The target is CorA, a magnesium transporter from Actinomycetes, and the sequence used here may be only one domain of it. Its binding site spreads over strands and loops, with aromatic and aliphatic side chains lying among charged ones.

Target sequence: MTAFRLTFSPCDLPLDGRLVEVVPGRYDWVHLDLSAPVGEATVWLHYRDAVDPEFLRSLPGTSIARIGVPRREELVAVELPALPGVRLLGTALT

The starting design is a helical minibinder of 87 residues: LELVKKLPKEALRLLIDVVDEAIDREFLKALESGEEISLEEMRRRLRNGVAEALRENGFSEDIVEEFVEFMRESPGGYVSEVRKFLQ

Backbone model:
Amino acid sequence: MTAFRLTFSPCDLPLDGRLVEVVPGRYDWVHLDLSAPVGEATVWLHYRDAVDPEFLRSLPGTSIARIGVPRREELVAVELPALPGVRLLGTALT
Amino acid sequence: LELVKKLPKEALRLLIDVVDEAIDREFLKALESGEEISLEEMRRRLRNGVAEALRENGFSEDIVEEFVEFMRESPGGYVSEVRKFLQ
């Protein structure tokens, strides 16, 4: 049985529209630990054979953003929005 | 989501808000507690929280059951799917 906990894989990257690779897998949610809270923005979820837009938004009272993963296919990368002054501090995929 | 797609636009917007809030609440509780739970238990908590929130906001049991069953197959896909019905 796999224990669940939002455990972020740490990093320090700007939100400049870059593609962030992930361990390929079938995920329900992507959480991003950000340097600041953000409003709704568009991210692009890269699967092996598809790229789809999705919405991210901060959890209330936090700088953690939540993205739903609709497809049951392997997600391979997350394409971040360009949000000047905001940095990605970690990722958690569940 | 055959029944959900037939809802009026005002009800669809409410449904998205209610579901988002319920899911946010479950993740916030997990973050605050630091609790270790199984992935299946987290999915169950999300489905139960959503179902309760929808009932509290007046959605019929048929709508609740359809939406929760959709969440079993696509836990993170509800916003994309429901927003299509607004277009």

Nothing here is measured in a laboratory: the structures and the effect of each change are computed predictions. Target residues are identified as such below, and all other residues belong to the binder.

Round 1 makes the substitution L14→K in helix 2, where the leucine has no lasting contact with the target. The modelled complex is likely no different in strength from the starting one, and the leucine stays. The lysine finds no partner either, which probably explains the indifference.

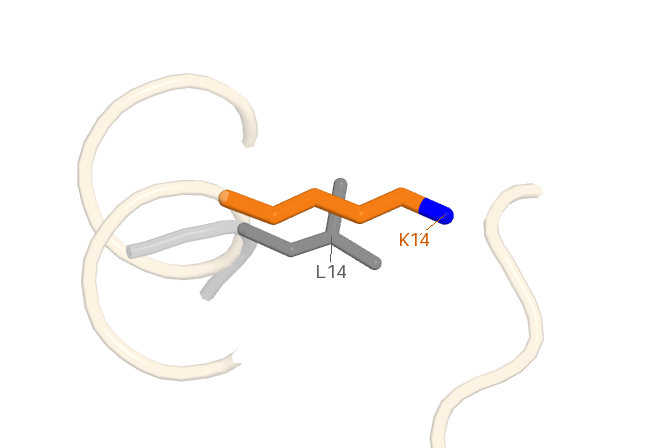
L14→K, with the old side chain gray and the new one orange; target residues, otherwise blue, are too distant to be drawn. Here and below, any dashes link polar atoms that lie close in one sampled model; the text follows the consensus of the predictions, so the two can differ.

Round 2 tries D20→T in helix 2, where the aspartate rests against target R57 and forms a salt bridge with target R66. The association is predicted to be about as strong as before, and the change is set aside. Threonine only grazes the two arginines, suggesting that this salt bridge is dispensable.

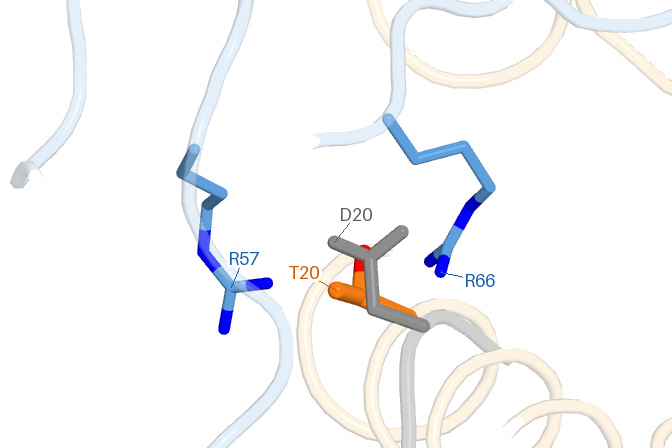
D20→T beside target R57 and R66.

Round 3 combines I23→K and D24→L in the same helix. I23 lies against target W29 and R66, while D24 pairs with target R57 and R66 and touches target L59 and P60. The variant is predicted to bind far worse than the starting design and is dropped. It cannot be placed reliably on the target, so its contacts are unknown. Adding a positive charge and removing a negative one beside two arginines is plausibly unfavorable, but the two effects cannot be separated.

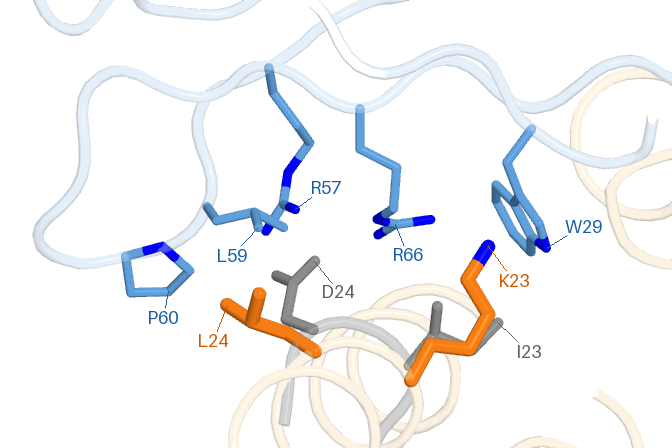
I23→K and D24→L, laid onto the earlier design's pose, with target W29, R57, L59, P60 and R66.

Round 4 pairs L39→K in helix 3 with F67→M in helix 4. L39 touches target T2 and shares a backbone hydrogen bond with it, whereas F67 has no regular partner on the target. The pair seems to help predicted binding, and this variant becomes the best design so far. K39 donates a hydrogen bond to the backbone of target T94, which a leucine side chain cannot do, and M67 stays out of the interface. Lysine is the likelier contributor, though this round does not isolate it.

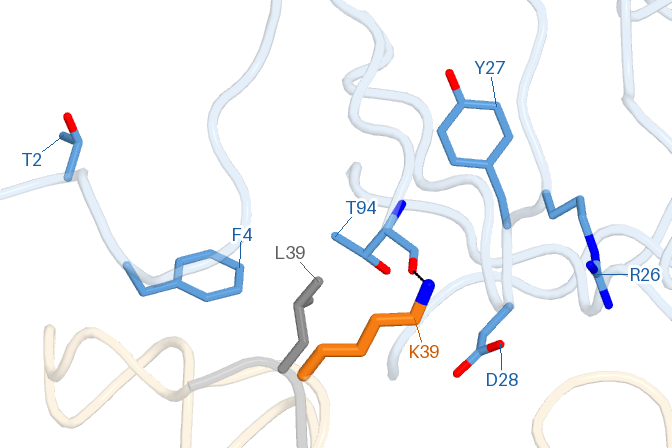
L39→K among target T2, F4, R26, Y27, D28 and T94.

Round 5 combines K39→L with P75→A, replacing the lysine bonded to target T94 and a loop proline that leans on target D28. Binding is expected to fall sharply relative to the best design so far, so neither is kept. L39 returns to the backbone bond with target T2, and A75 still touches target D28. The lost lysine bond, a more flexible loop or both could be responsible.

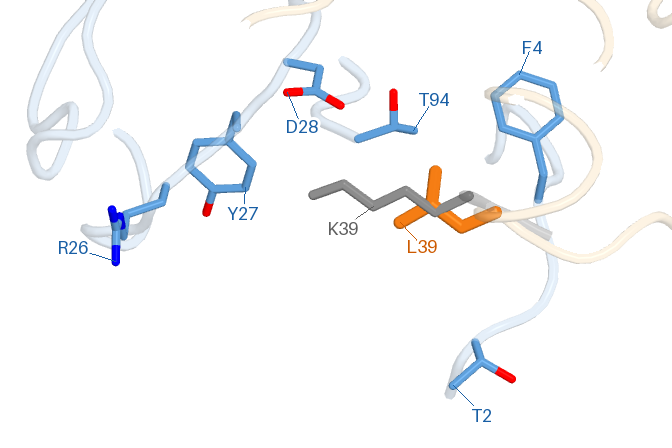
K39→L with target T2, D28, T94 and their neighbors.

Round 6 tests D20→E. The aspartate touches target R57 and holds target R66 through a salt bridge and a backbone hydrogen bond. The modelled complex is likely no tighter or looser, and D20 stays. Glutamate makes the same contacts, so its extra length appears to be easily accommodated.

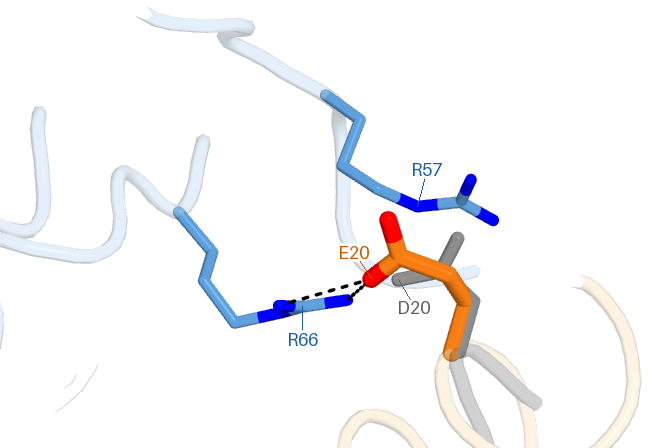
D20→E beside target R57 and R66.

Round 7 makes A30→L in helix 2, where the alanine hardly reaches target F4. In this variant the modelled association is stronger, and it becomes the best design so far. Leucine settles against target F4, and K39 gains a contact with target D28. The larger hydrophobic side chain probably helps by covering more of the aromatic ring.

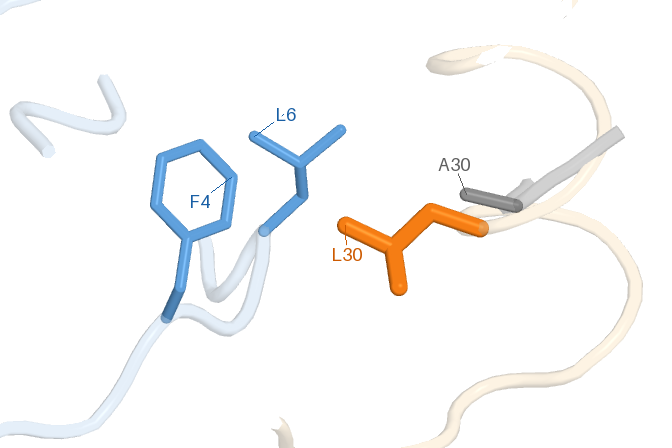
A30→L near target F4 and L6.

Round 8 tries K39→Q. The lysine now hydrogen-bonds to the backbone of target R26 and T94 and lies along target D28. The variant is predicted to bind worse and is set aside. Glutamine keeps the bond to target T94 and makes a backbone bond with target T2, but loses target R26 and D28. A neutral amide seems to suit these backbone oxygens and the nearby acid less well than a charged amine.

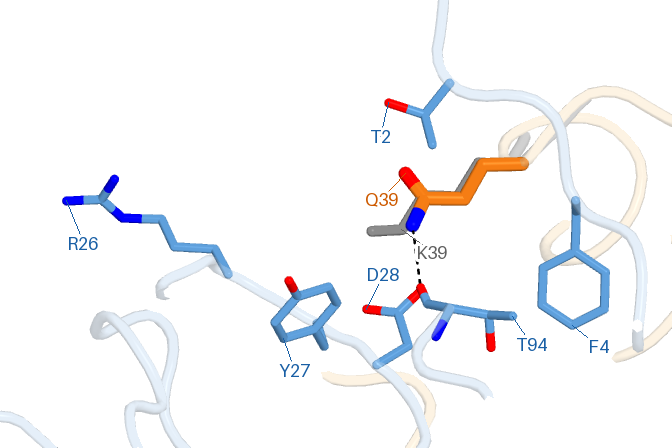
K39→Q with target T2, R26, D28, T94 and their neighbors.

Round 9 makes L31→A in helix 2, replacing a leucine that nestles against target L6 and I64. The change seems to hurt predicted binding, and the leucine stays. Alanine makes no consistent contact, presumably being too short to reach this hydrophobic patch.

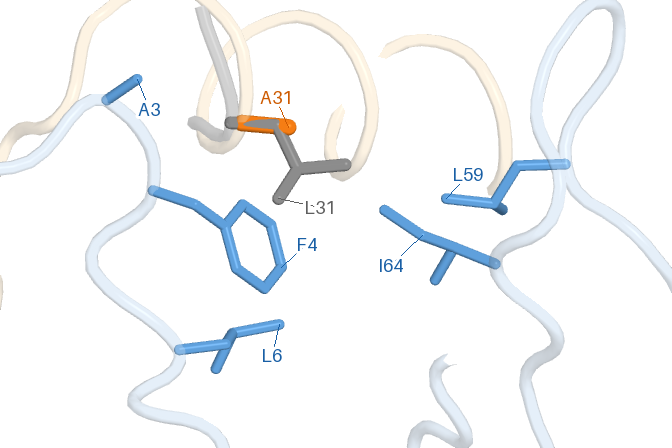
L31→A with target A3, F4, L6, L59 and I64.

Round 10 introduces D24→P at the aspartate that bridges target R57 and R66 and touches target L59 and P60. Binding is expected to decrease greatly, and the variant is dropped. Of those partners proline retains only target L59, while contacts shift at D20 and F27. Both the loss of charge and proline's tendency to distort a helix probably contribute.

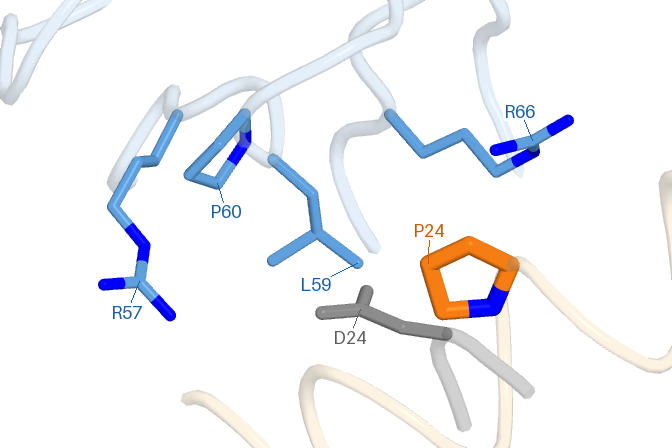
D24→P with target R57, L59, P60 and R66.

Round 11 tests M42→F in helix 3, where methionine rests on target F4. The modelled complex is likely looser than with the best design so far, so M42 remains. Phenylalanine still meets target F4, but K39 loses its hold on target R26 and D28. The rigid ring may displace its neighbors.

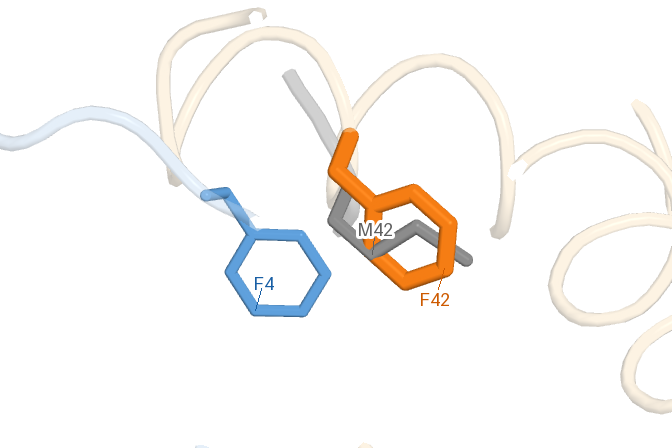
M42→F beside target F4.

Round 12 makes L46→W, further along helix 3, where leucine contacts target W29. The association is predicted to be much weaker, and the change is discarded. Tryptophan touches both target F4 and W29, yet K39 loses contacts and G76 loses a backbone hydrogen bond with target V69. The added bulk probably disturbs the seating of the binder.

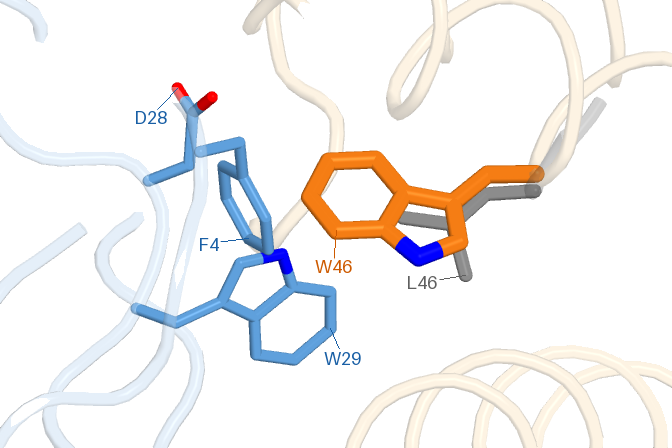
L46→W with target F4, D28 and W29.

Round 13 combines D20→E with R83→E. D20 engages target R57 and R66. In helix 5, R83 forms a salt bridge with target E40, lies on target F55 and sits near the like charge of target R57. The variant is expected to bind worse and is not kept. E20 adds a salt bridge to target R57, while E83 keeps target F55 but loses target E40. Since D20→E alone was neutral earlier, the charge reversal is the likelier cause.

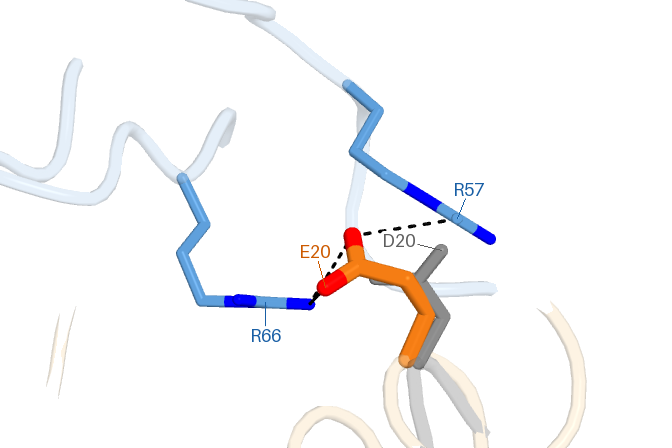
D20→E, one of the paired substitutions, with target R57 and R66.

Round 14 joins K39→Y and R83→V, replacing the lysine at target R26, D28 and T94 and the arginine at target E40 and F55. Together they seem to hurt predicted binding severely, and both are dropped. Tyrosine hydrogen-bonds to target D28 and, through its backbone, to target T2. Valine has no stable contact, and R43 loses its salt bridge with target D28. Weakening two separate polar anchors could explain the result, though the share of each is unknown.

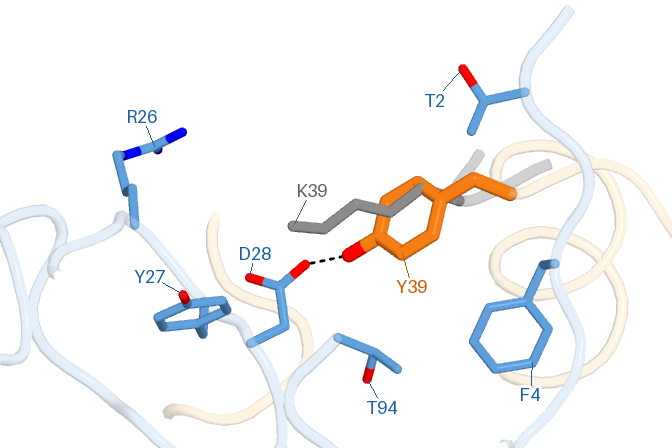
K39→Y with target T2, R26, D28, T94 and their neighbors.

Round 15 returns to D20→E alone, beside target R57 and R66, now with L30 present. Binding is expected to stay level with the best design so far, which is retained. Glutamate again reproduces the aspartate's contacts, consistent with a tolerant position.

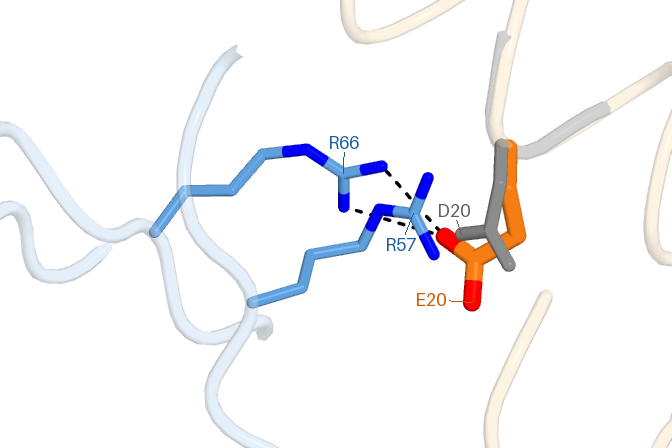
D20→E next to target R57 and R66.

Round 16 makes Y78→K and S80→V in helix 5. The tyrosine lies against target W29, and the serine hydrogen-bonds to target E54. The complex is predicted to be far looser, and neither change is kept. Lysine has no settled partner, while valine touches target E54 but lacks a hydroxyl to bond with it. Either loss, or both, may account for the decline.

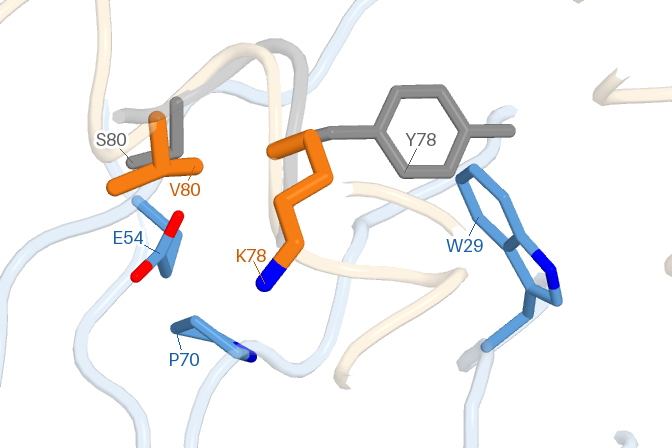
Y78→K and S80→V with target W29, E54 and P70.

Round 17 tries K39→A at the lysine that reaches target R26, D28 and T94. The computed association is much weaker, and the lysine stays. Alanine makes only a backbone bond with target T2, and G76 and Y78 lose contacts too. Taken with the milder loss for glutamine, this suggests that polar reach and positive charge both matter here.

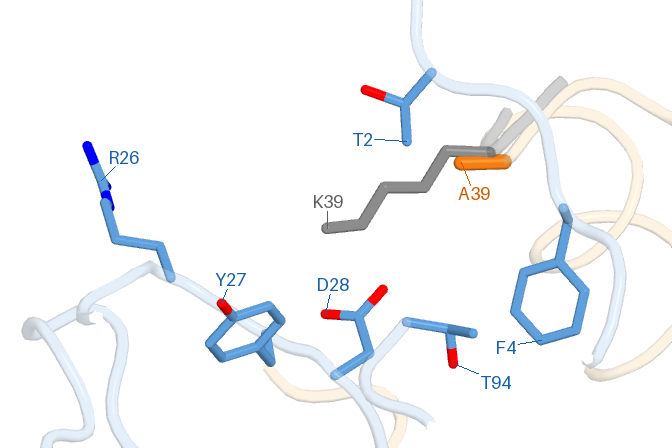
K39→A with target T2, R26, D28, T94 and their neighbors.

Round 18 tests M42→L at the methionine resting on target F4. The variant is predicted to bind far worse and is set aside. Leucine still touches target F4, but F27 and L30 no longer do. As phenylalanine also fared worse, the flexible, unbranched methionine may be what lets the surrounding side chains fit.

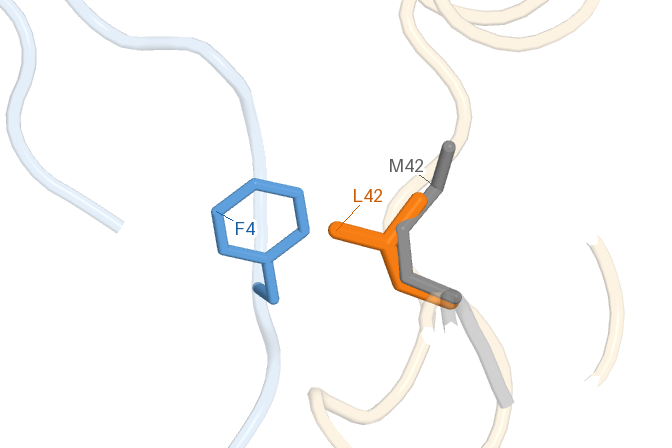
M42→L beside target F4.

Round 19 makes R83→F at the arginine that pairs with target E40 and lies on target F55. The change seems to hurt predicted binding and is not adopted. Phenylalanine preserves the contact with target F55 but cannot form the salt bridge, so packing alone appears insufficient.

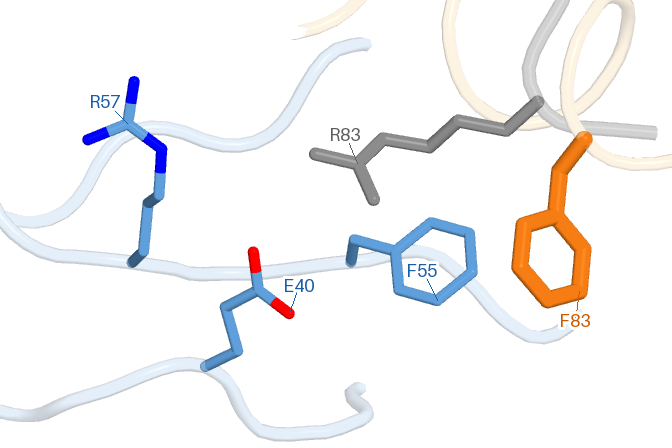
R83→F with target E40, F55 and R57.

The best design overall is that of round 7, which carries A30→L, L39→K and F67→M. It is predicted to bind far better than the starting design, and its interface is modelled with confidence.

Final sequence: LELVKKLPKEALRLLIDVVDEAIDREFLKLLESGEEISKEEMRRRLRNGVAEALRENGFSEDIVEEMVEFMRESPGGYVSEVRKFLQ

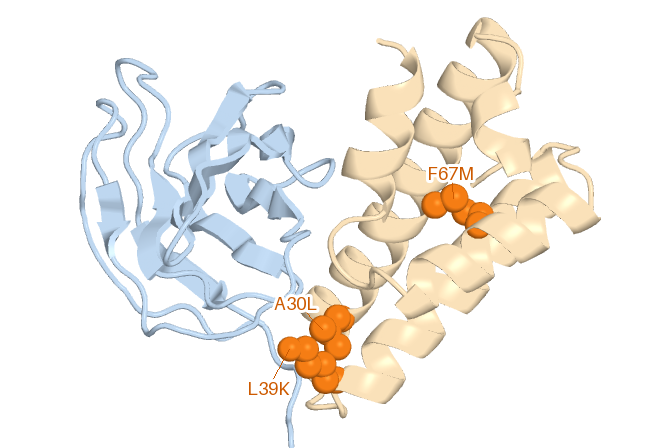
The final complex, with the target pale blue, the binder pale orange and the side chains that differ from the start as orange spheres.

The predictions favor a closely fitted hydrophobic center over target F4 and W29, supplied by binder I23, F27, L30, M42, L46 and Y78, with L31 covering target L6 and I64. Leucine is preferred to alanine at positions 30 and 31, methionine to leucine or phenylalanine at 42, and leucine to tryptophan at 46. The case for F27 rests on its contacts alone, and I23 and Y78 were changed only alongside other residues.

Around that center, the predictions favor complementary polar groups: an acid at binder position 24 for target R57 and R66, lysine at 39 for the backbone of target R26 and T94, and arginine at 83 for target E40. A hydroxyl at 80 for target E54 may also matter, whereas positions 14 and 20 tolerate the substitutions tried. The changes to avoid are removing the charges at 24, 39 and 83, putting proline into the helix at 24, and adding bulk or branching where the packing already fits.